Let's begin with a tryptophan. It sits on a helix of our target, a nuclear transport factor 2 family protein from Bacteroidota, and its broad, greasy ring invites aromatic company. Our binder is a nanobody, and we follow it through rounds of replacements, each made on the best design so far. Everything here is computed, structures and outcomes alike: the binding labels express predicted interface quality, and no experiment stands behind them.

The target: MRTLNNIFLKTGFIFCALLFISCNETKKEDSVMAEQEIPMLEAASQEYADLAQKTLELLSEFDLETWKEYLADDVEWYWPDGNSETRHTIKGKEELIMWWKNWKETTGGQMSFTNNTFLPIKVNKASNYYKLVGTGVLAYTDLTISLQDKSTSVRQHIVFMFDENKKISHALLYYDRTGIIELTNVVIGETE
The starting nanobody, numbered straight along the chain: QVQLQESGGGLVQPGGSLRLSCIASGRTFIIYKVGWFRQVPGKERTFVSGIYWFGSDTYYVNSVKGRFTISRDRAKNTVYLQMNSLKPEDTAVYYCAASLLYSEFRYWGQGTQVTVSS

The predicted pose of the binder on its target:
């Protein structure tokens, strides 16, 4: 027992010398981890959530003249068709306004957005797919489309991105279109 | 309630070019997509190219990519198919078609003959 204690003290002294070297190097690990702390995504100002809410309200009211003032001139609007390479995209504010005017003329339809959640985000590093950075909003809504005396509703996700002037530069839409397509075809087919 | 009329077909040598036109009339504001199809006698019609009436997206079958260009002029209610580097296998009757919002192609023109032979 006492001879083992002397062996442990000598071994402990050698390990203490090595531990002093290790103790000196431990602090550098913490500073390296701090330099890698730029998150891909952070919270952004509530102001952007309010902008997203307002734009959906204006669209549901079909006030396109006011609605267009919230859009960048070169806005890109992505429909939930197809896949990442094939989804229908409308580029340009005036083309997007014309699309909605055509929709209204063709269908006479109405839309509403309920049960809304808006999560303002800042994207610091581009994703491998979208390559978009800057401030955006993750929007989640119940979209109701009403055509004549019929309606259908779906849960919708929208990614809004904003430019430096706080205008919507991109809107990426995700929802199941099946019920909306079926309702639209019935209504338009009846008028034919 | 949408009428479509093709023009611009004809006889051309291999490597030549033609420009097809499709003029829409009637209730043209209900048009959602316009497409070009072609049909060889004894076979079914096949898709060639398509464009949205609003938006900039265009679609091509692989055999025509880089040779054919679809375009649209809404002020003239016209869709064009510019066909370059024509091959004998491009010989067919070409049809213009239009769809309503979210529907399959419902309105069809009468067709225009394209013949590519030496």
């Amino acid at each position: 027992m006492r001879t083992l204690n002397n062996i442990f003290l000598k071994t402990g002294f050698i390990f203490c010398a090595l531990l002093f070297i290790s103790c000196n190097e431990t602090k550098k690990e913490d500073s390296v981890m701090a330099e890698q702390e730029i998150p891909m995504l952070e919270a952004a100002s509530q102001e952007y959530a309010d902008l997203a809410q307002k734009t959906l309200e204006l669209l549901s009211e079909f006030d396109l003249e006011t609605w267009k003032e919230y859009l960048a001139d070169d806005v890109e609007w992505y429909w939930p068709d197809g896949n990442s390479e094939t989804r229908h995209t409308i580029k340009g504010k005036e083309e997007l306004i014309m699309w909605w005017k055509n929709w209204k003329e063709t269908t006479g339809g109405q839309m509403s957005f309920t049960n809304n959640t808006f999560l303002p985000i800042k994207v610091n590093k581009a994703s491998n797919y979208y390559k978009l950075v800057g401030t955006g909003v993750l929007a989640y809504t119940d979209l109701t489309i009403s055509l004549q005396d019929k309606s259908t509703s779906v849960r919708q996700h929208i990614v809004f991105m904003f430019d430096e002037n706080k205008k919507i530069s991109h809107a990426l839409l995700y929802y199941d279109r099946t019920g909306i397509i079926e309702l639209t075809n019935v209504v338009i087919g009846e008028t034919e | 309630q949408v009428q479509l009329q093709e023009s611009g077909g004809g006889l051309v040598q291999p490597g030549g070019s033609l420009r097809l036109s499709c003029i829409a009339s009637g209730r043209t504001f209900i048009i959602y997509k316009v497409g070009w199809f072609r049909q060889v006698p004894g076979k079914e019609r096949t898709f060639v190219s398509g464009i949205y009436w609003f938006g900039s997206d265009t679609y091509y079958v692989n055999s025509v990519k880089g040779r054919f260009t679809i375009s649209r002029d809404r002020a003239k209610n016209t869709v064009y198919l510019q066909m370059n580097s024509l091959k004998p296998e491009d010989t067919a009757v070409y049809y213009c078609a239009a769809s309503l919002l979210y529907s399959e192609f419902r309105y069809w023109g009468q067709g225009t003959q394209v013949t590519v032979s030496s």

That tryptophan is W99. Along its helix lie M98, N102 and W103, with the acid E95 at one end. A loop beside it offers H88, and a second helix offers R177, I181, T184 and I188. In the starting design, binder F54, in CDR2, rests against M98, W99 and N102, while Y32, in CDR1, also meets W99. Y52 and D57 cover H88. From CDR3, Y102 reaches R177, I181 and T184. Two framework arginines, R72 and R74, form salt bridges with E95.

Round one makes two replacements in CDR2, D57Q and Y59F. D57 hydrogen-bonds to H88 and to the backbone of T89; Y59 only grazes T86. Together, the replacements are predicted to strengthen binding to the target, so they become the running best. Q57 now bonds to the backbones of R87 and T89 and lies against H88, while F59 settles onto T86. Glutamine's extra length and neutral amide probably suit this stretch of backbone, though the two changes aren't separated.

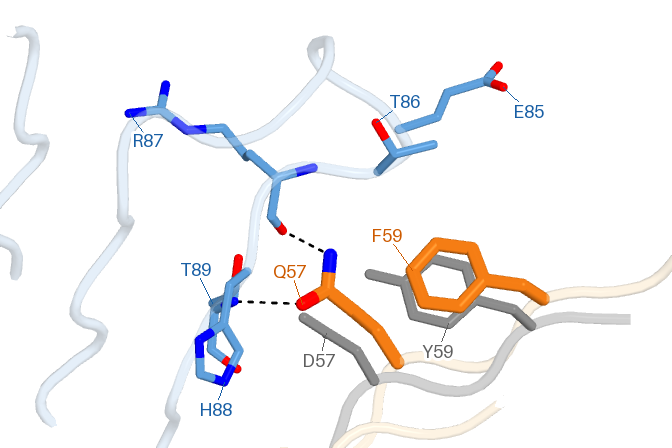
Close-up of D57Q and Y59F near target residues T86, R87, H88 and T89, with the old side chains gray, the new ones orange and the target's residues blue. Here and below, any dashes link polar atoms that lie close in one sampled model; the discussion ignores those that don't recur across predictions.

Next come T28N in CDR1 and S103G in CDR3. T28 has no steady partner, and S103 just brushes N185. On this binder, the pair is expected to bind the target just like the running best, which stays as it was. N28 finds no steady partner either, and G103 loses the brush with N185. Little contact was at stake, which may be why little changes.

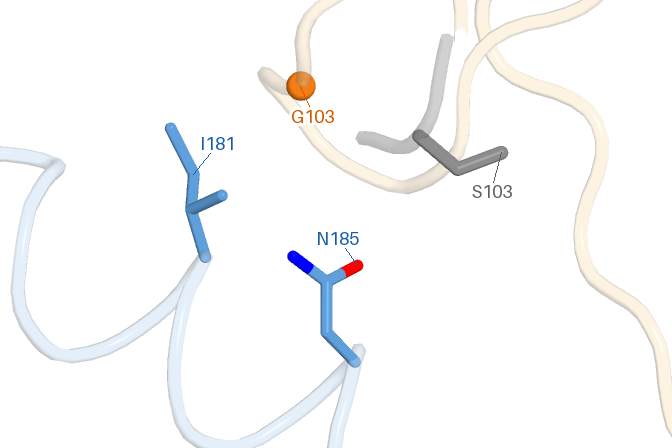
Close-up of S103G, with target residues I181 and N185.

Round three is a single replacement, I30F, in CDR1. I30 sits against T106. The prediction is no effect on binding, and I30 stays. F30 still meets only T106; the larger ring apparently gains no new partner in this setting.

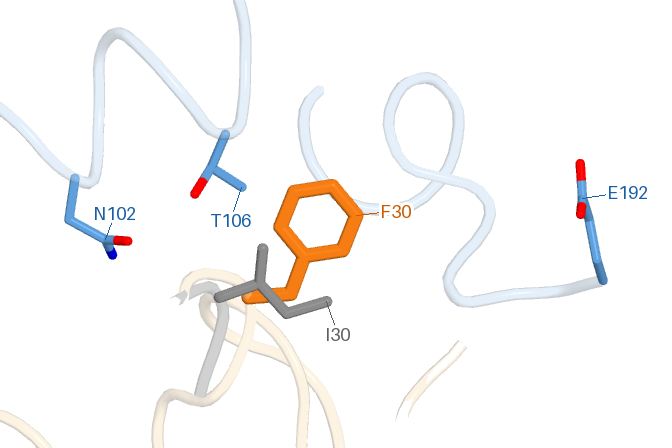
Close-up of I30F, with target residues N102, T106 and E192.

Now F54L and Y102W go in together. F54 lies on M98, W99 and N102, and its backbone bonds to H88. Y102 hydrogen-bonds to R177 and covers I181 and T184. The binder carrying both is predicted to underperform the running best by a wide margin, and it is set aside. The modelling doesn't settle on a way for it to dock, so there are no new contacts to read. Leucine gives up an aromatic ring and tryptophan adds bulk, but we can't say which hurts.

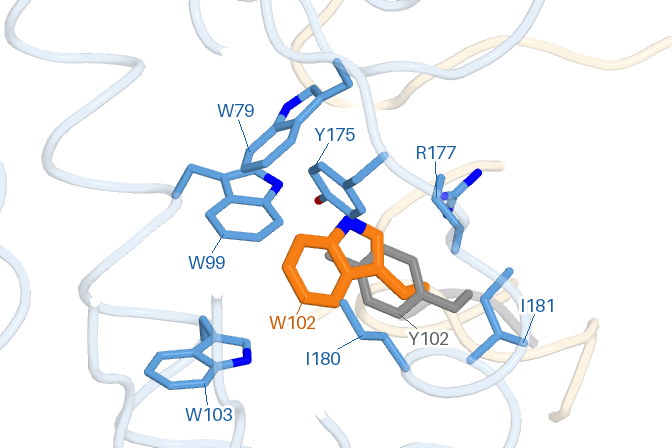
Close-up of Y102W, with target residues W99, R177, I180 and I181.

The next round has three replacements: F54Y, L101F and Y102F. F54 and Y102 have the roles just described, and L101 rests on T184. The trio is predicted to weaken binding to the target severely, and the running best stands. Yet Y54 keeps M98 and W99 and adds a hydrogen bond to N102, and F101 reaches W99 and W103. What disappears is Y102's contact with R177. Phenylalanine has no hydroxyl to offer there, a possible reason, but the three changes remain tangled.

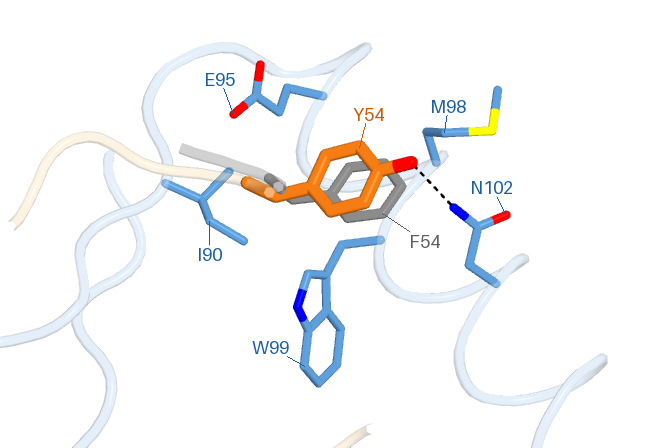
Close-up of F54Y, with target residues E95, M98, W99 and N102.

Y102F returns, this time with Q57K. Q57 holds the backbones of R87 and T89 and lies against H88; Y102 still bonds to R177. This version is expected to bind the target far more loosely, and it isn't kept. Again the model finds no dependable pose. Lysine brings a positive charge close to R87, which may be unwelcome, and phenylalanine again lacks the hydroxyl; the round can't tell these apart.

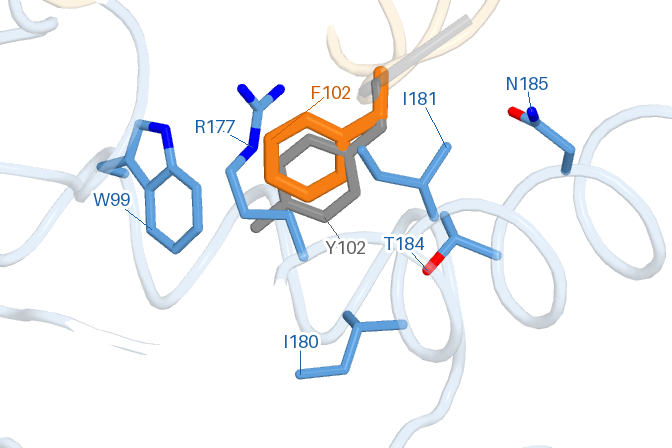
Close-up of Y102F, with target residues R177, I181, T184 and N185.

Round seven is Y52V alone. Y52 lies against H88. The replacement is predicted to weaken binding greatly, so Y52 stays. V52 still touches H88, but around it Y32 loses a hydrogen bond to D81 and F59 loses T86. Since this change stands alone, the drop belongs to it: a small aliphatic side chain is probably a poor stand-in for an aromatic ring beside this histidine.

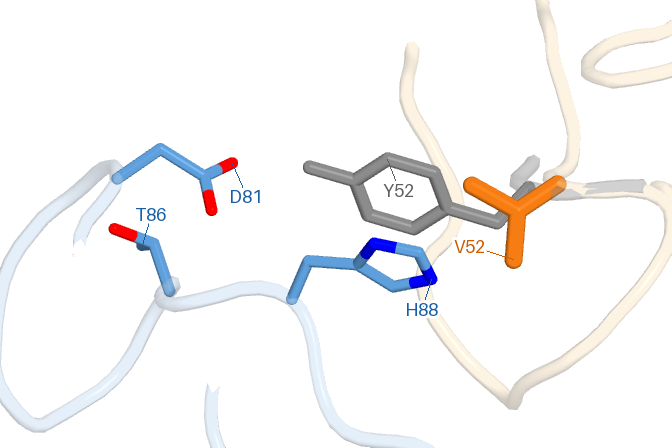
Close-up of Y52V, with target residues D81, T86 and H88.

We turn to F29M in CDR1 and Y107R in CDR3. F29 bonds through its backbone to N102 and sits against E105; Y107 hydrogen-bonds to E192. The binder with both is predicted to match the running best, which is retained. M29 now rests on N102, and R107 forms a salt bridge with E192. At position 107, one polar partnership seems to replace another, with arginine's positive charge answering the glutamate.

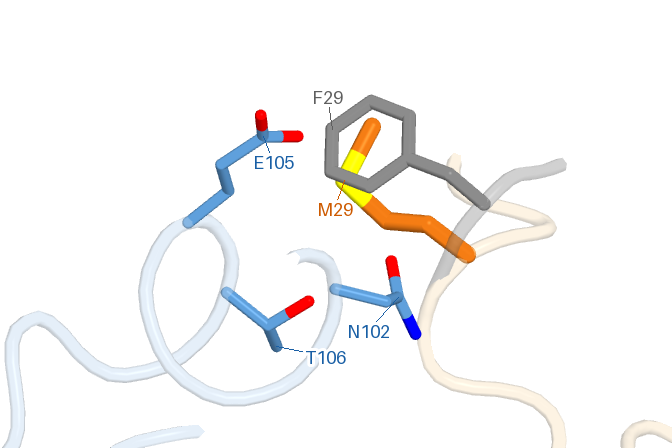
Close-up of F29M, with target residues N102, E105 and T106.

T28N and I30F, each seen before in a different round, now go in together. T28 has no steady partner, and I30 sits against T106. The pair is predicted to strengthen binding to the target, and it becomes the running best. F30 now lies against W99, N102, W103 and T106, while N28 grazes T106. An aromatic ring suits two tryptophans, but I30F alone gave no such gain, so the credit stays with the pair.

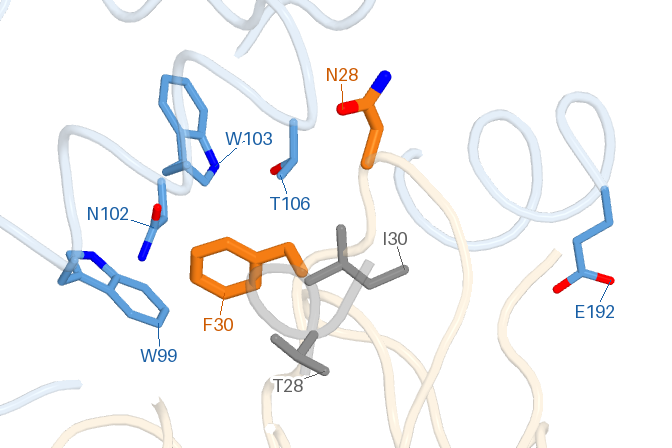
Close-up of T28N and I30F, with target residues W99, N102, W103 and T106.

Round ten replaces three aromatics: F30L, Y52L and F54H. F30 has its new place by the tryptophans. Y52 covers H88 and bonds to the backbone of T86. F54 spans I90, M98, W99 and N102. With all three changed, the binder is expected to hold the target much more loosely, and it is dropped. No reliable pose emerges. Two rings become aliphatic and a third becomes more polar, which plausibly costs greasy, aromatic contact, but nothing isolates the culprit.

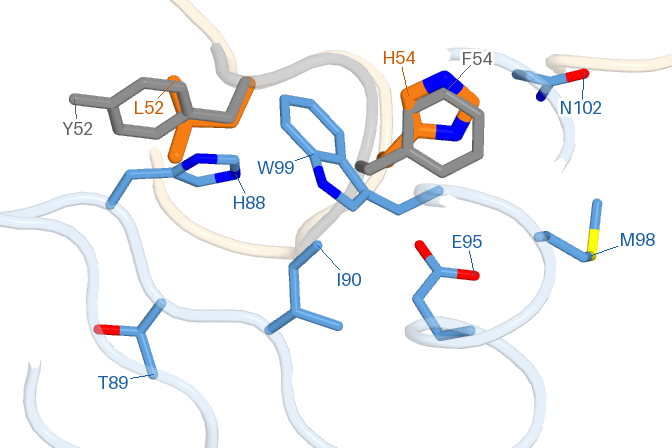
Close-up of Y52L and F54H, the variant laid onto the earlier design's pose, with target residues H88, M98, W99 and N102.

Position 52 comes up again, alone, as Y52H. Y52 still has H88 and the backbone of T86. This replacement is predicted to have no effect on binding, so the running best keeps its tyrosine. H52 stays against H88 but gives up the bond to T86. Histidine is also aromatic, which may be why it is tolerated where valine was not.

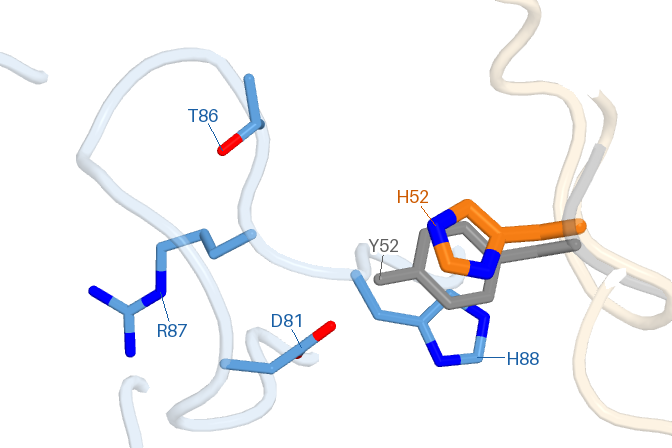
Close-up of Y52H, with target residues D81, T86 and H88.

Then L101G, a single replacement in CDR3. L101 rests on W103, T107 and I188. The binder carrying glycine is predicted to outperform the running best, and it takes over. G101 merely skims T184, N185 and I188, but its neighbors gain: F30 reaches T184, and Y102 regains R177 and I181. Removing leucine's bulk probably makes room for those two rings.

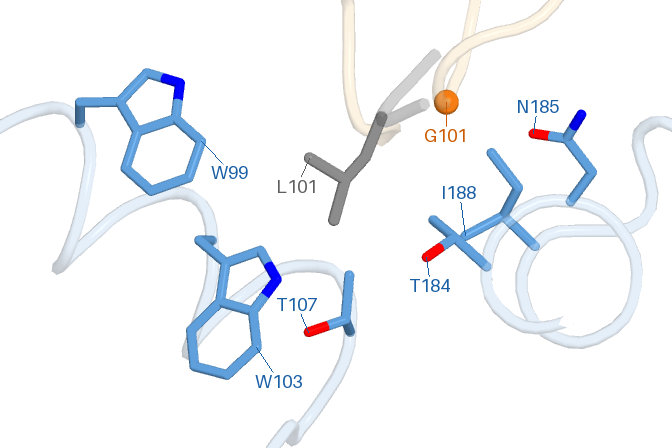
Close-up of L101G, with target residues W103, T107, T184 and I188.

Round thirteen combines F29L, L100I and R106N. L29's predecessor, F29, only skims T106; L100 skims N185 and I188; R106 has no steady partner. Together they are predicted to strengthen binding to the target, and they join the running best. The new side chains make only glancing contacts. The clearest change is at unaltered S103, which now hydrogen-bonds to N185, while Y102 loses R177. These contacts don't fully explain the gain.

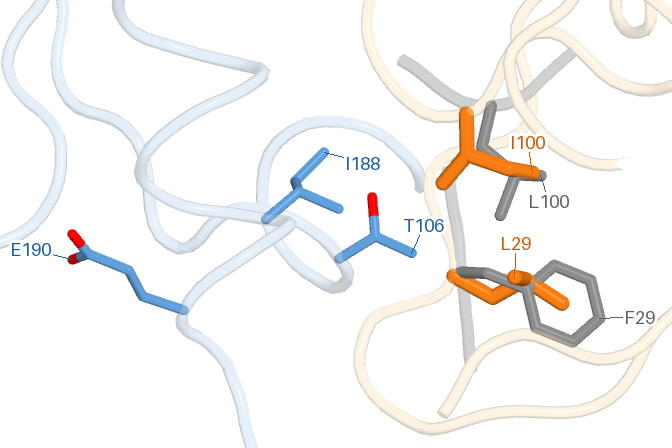
Close-up of F29L and L100I, with target residues T106 and I188.

Now Q57D and F59Y restore the starting residues at both positions. Q57 holds the backbones of R87 and T89 and lies on H88; F59 covers T86. The reversal is expected to bind the target more loosely, a plain loss, and isn't kept. D57 and Y59 have no steady partners here, and Y52 loses its bond to T86. Aspartate's shorter reach may contribute, although D57 did touch H88 in the starting design.

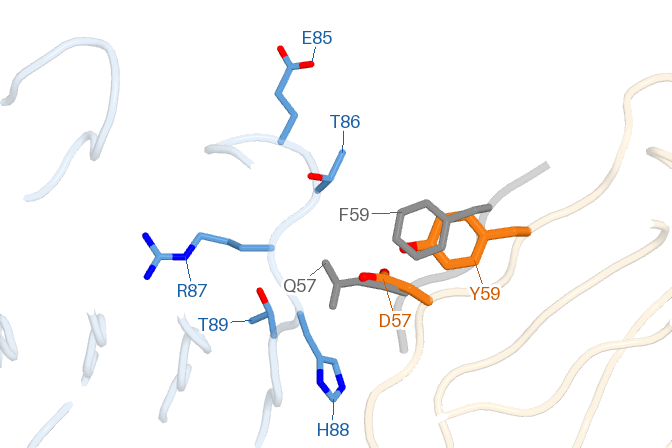
Close-up of Q57D and F59Y, with target residues T86, R87, H88 and T89.

The next round is Y32R with F54N. Y32 hydrogen-bonds to D81 and H88 and lies against W99; F54 still spans I90, M98, W99 and N102. The pair is predicted to weaken binding drastically, and the running best stands. The model gives no trustworthy pose. Both replacements remove an aromatic ring near W99, a likely cost, though their shares are unknown.

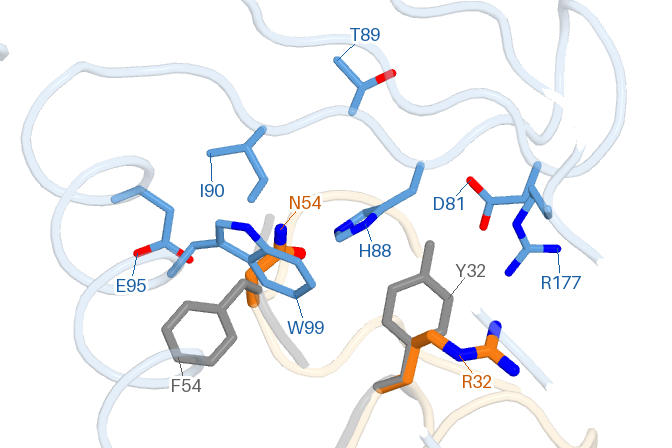
Close-up of Y32R and F54N, the variant laid onto the earlier design's pose, with target residues D81, H88, I90 and W99.

That is the last round, and the overall best is the design that took in F29L, L100I and R106N. It is predicted to be far better than the start.

The best design: QVQLQESGGGLVQPGGSLRLSCIASGRNLFIYKVGWFRQVPGKERTFVSGIYWFGSQTFYVNSVKGRFTISRDRAKNTVYLQMNSLKPEDTAVYYCAASIGYSEFNYWGQGTQVTVSS

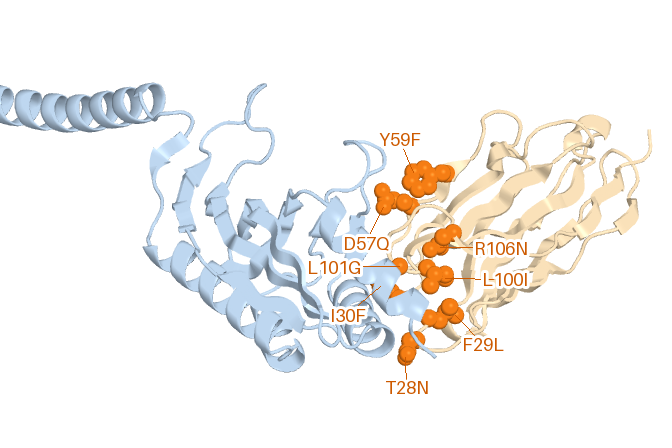
The whole final complex, with the target pale blue, the binder pale orange and the side chains that differ from the start as orange spheres.

So what does this target want? The predictions favor aromatic side chains around W99 and H88. At 52, tyrosine or histidine serves and valine does not. At 54, keep phenylalanine: leucine, tyrosine, histidine and asparagine all sit in badly weakened designs, though always with other changes. Y32 is also worth keeping, on the evidence of one paired round. F30 looks useful beside W99 and W103, given the right surroundings.

At 57 and 59, the predictions favor glutamine and phenylalanine as a pair, against the T86 to T89 stretch. At 101, they favor small over bulky, leaving room for F30 and Y102. Keep Y102 itself: both phenylalanine and tryptophan appear only in much weaker designs. Its hydroxyl may matter, but the best design makes no steady contact with R177, so that reason stays open. S103 offers N185 a hydrogen bond, and R72 and R74 answer E95 with opposite charge, though no round tests those arginines. Above all, avoid trading away the rings that face W99 and H88.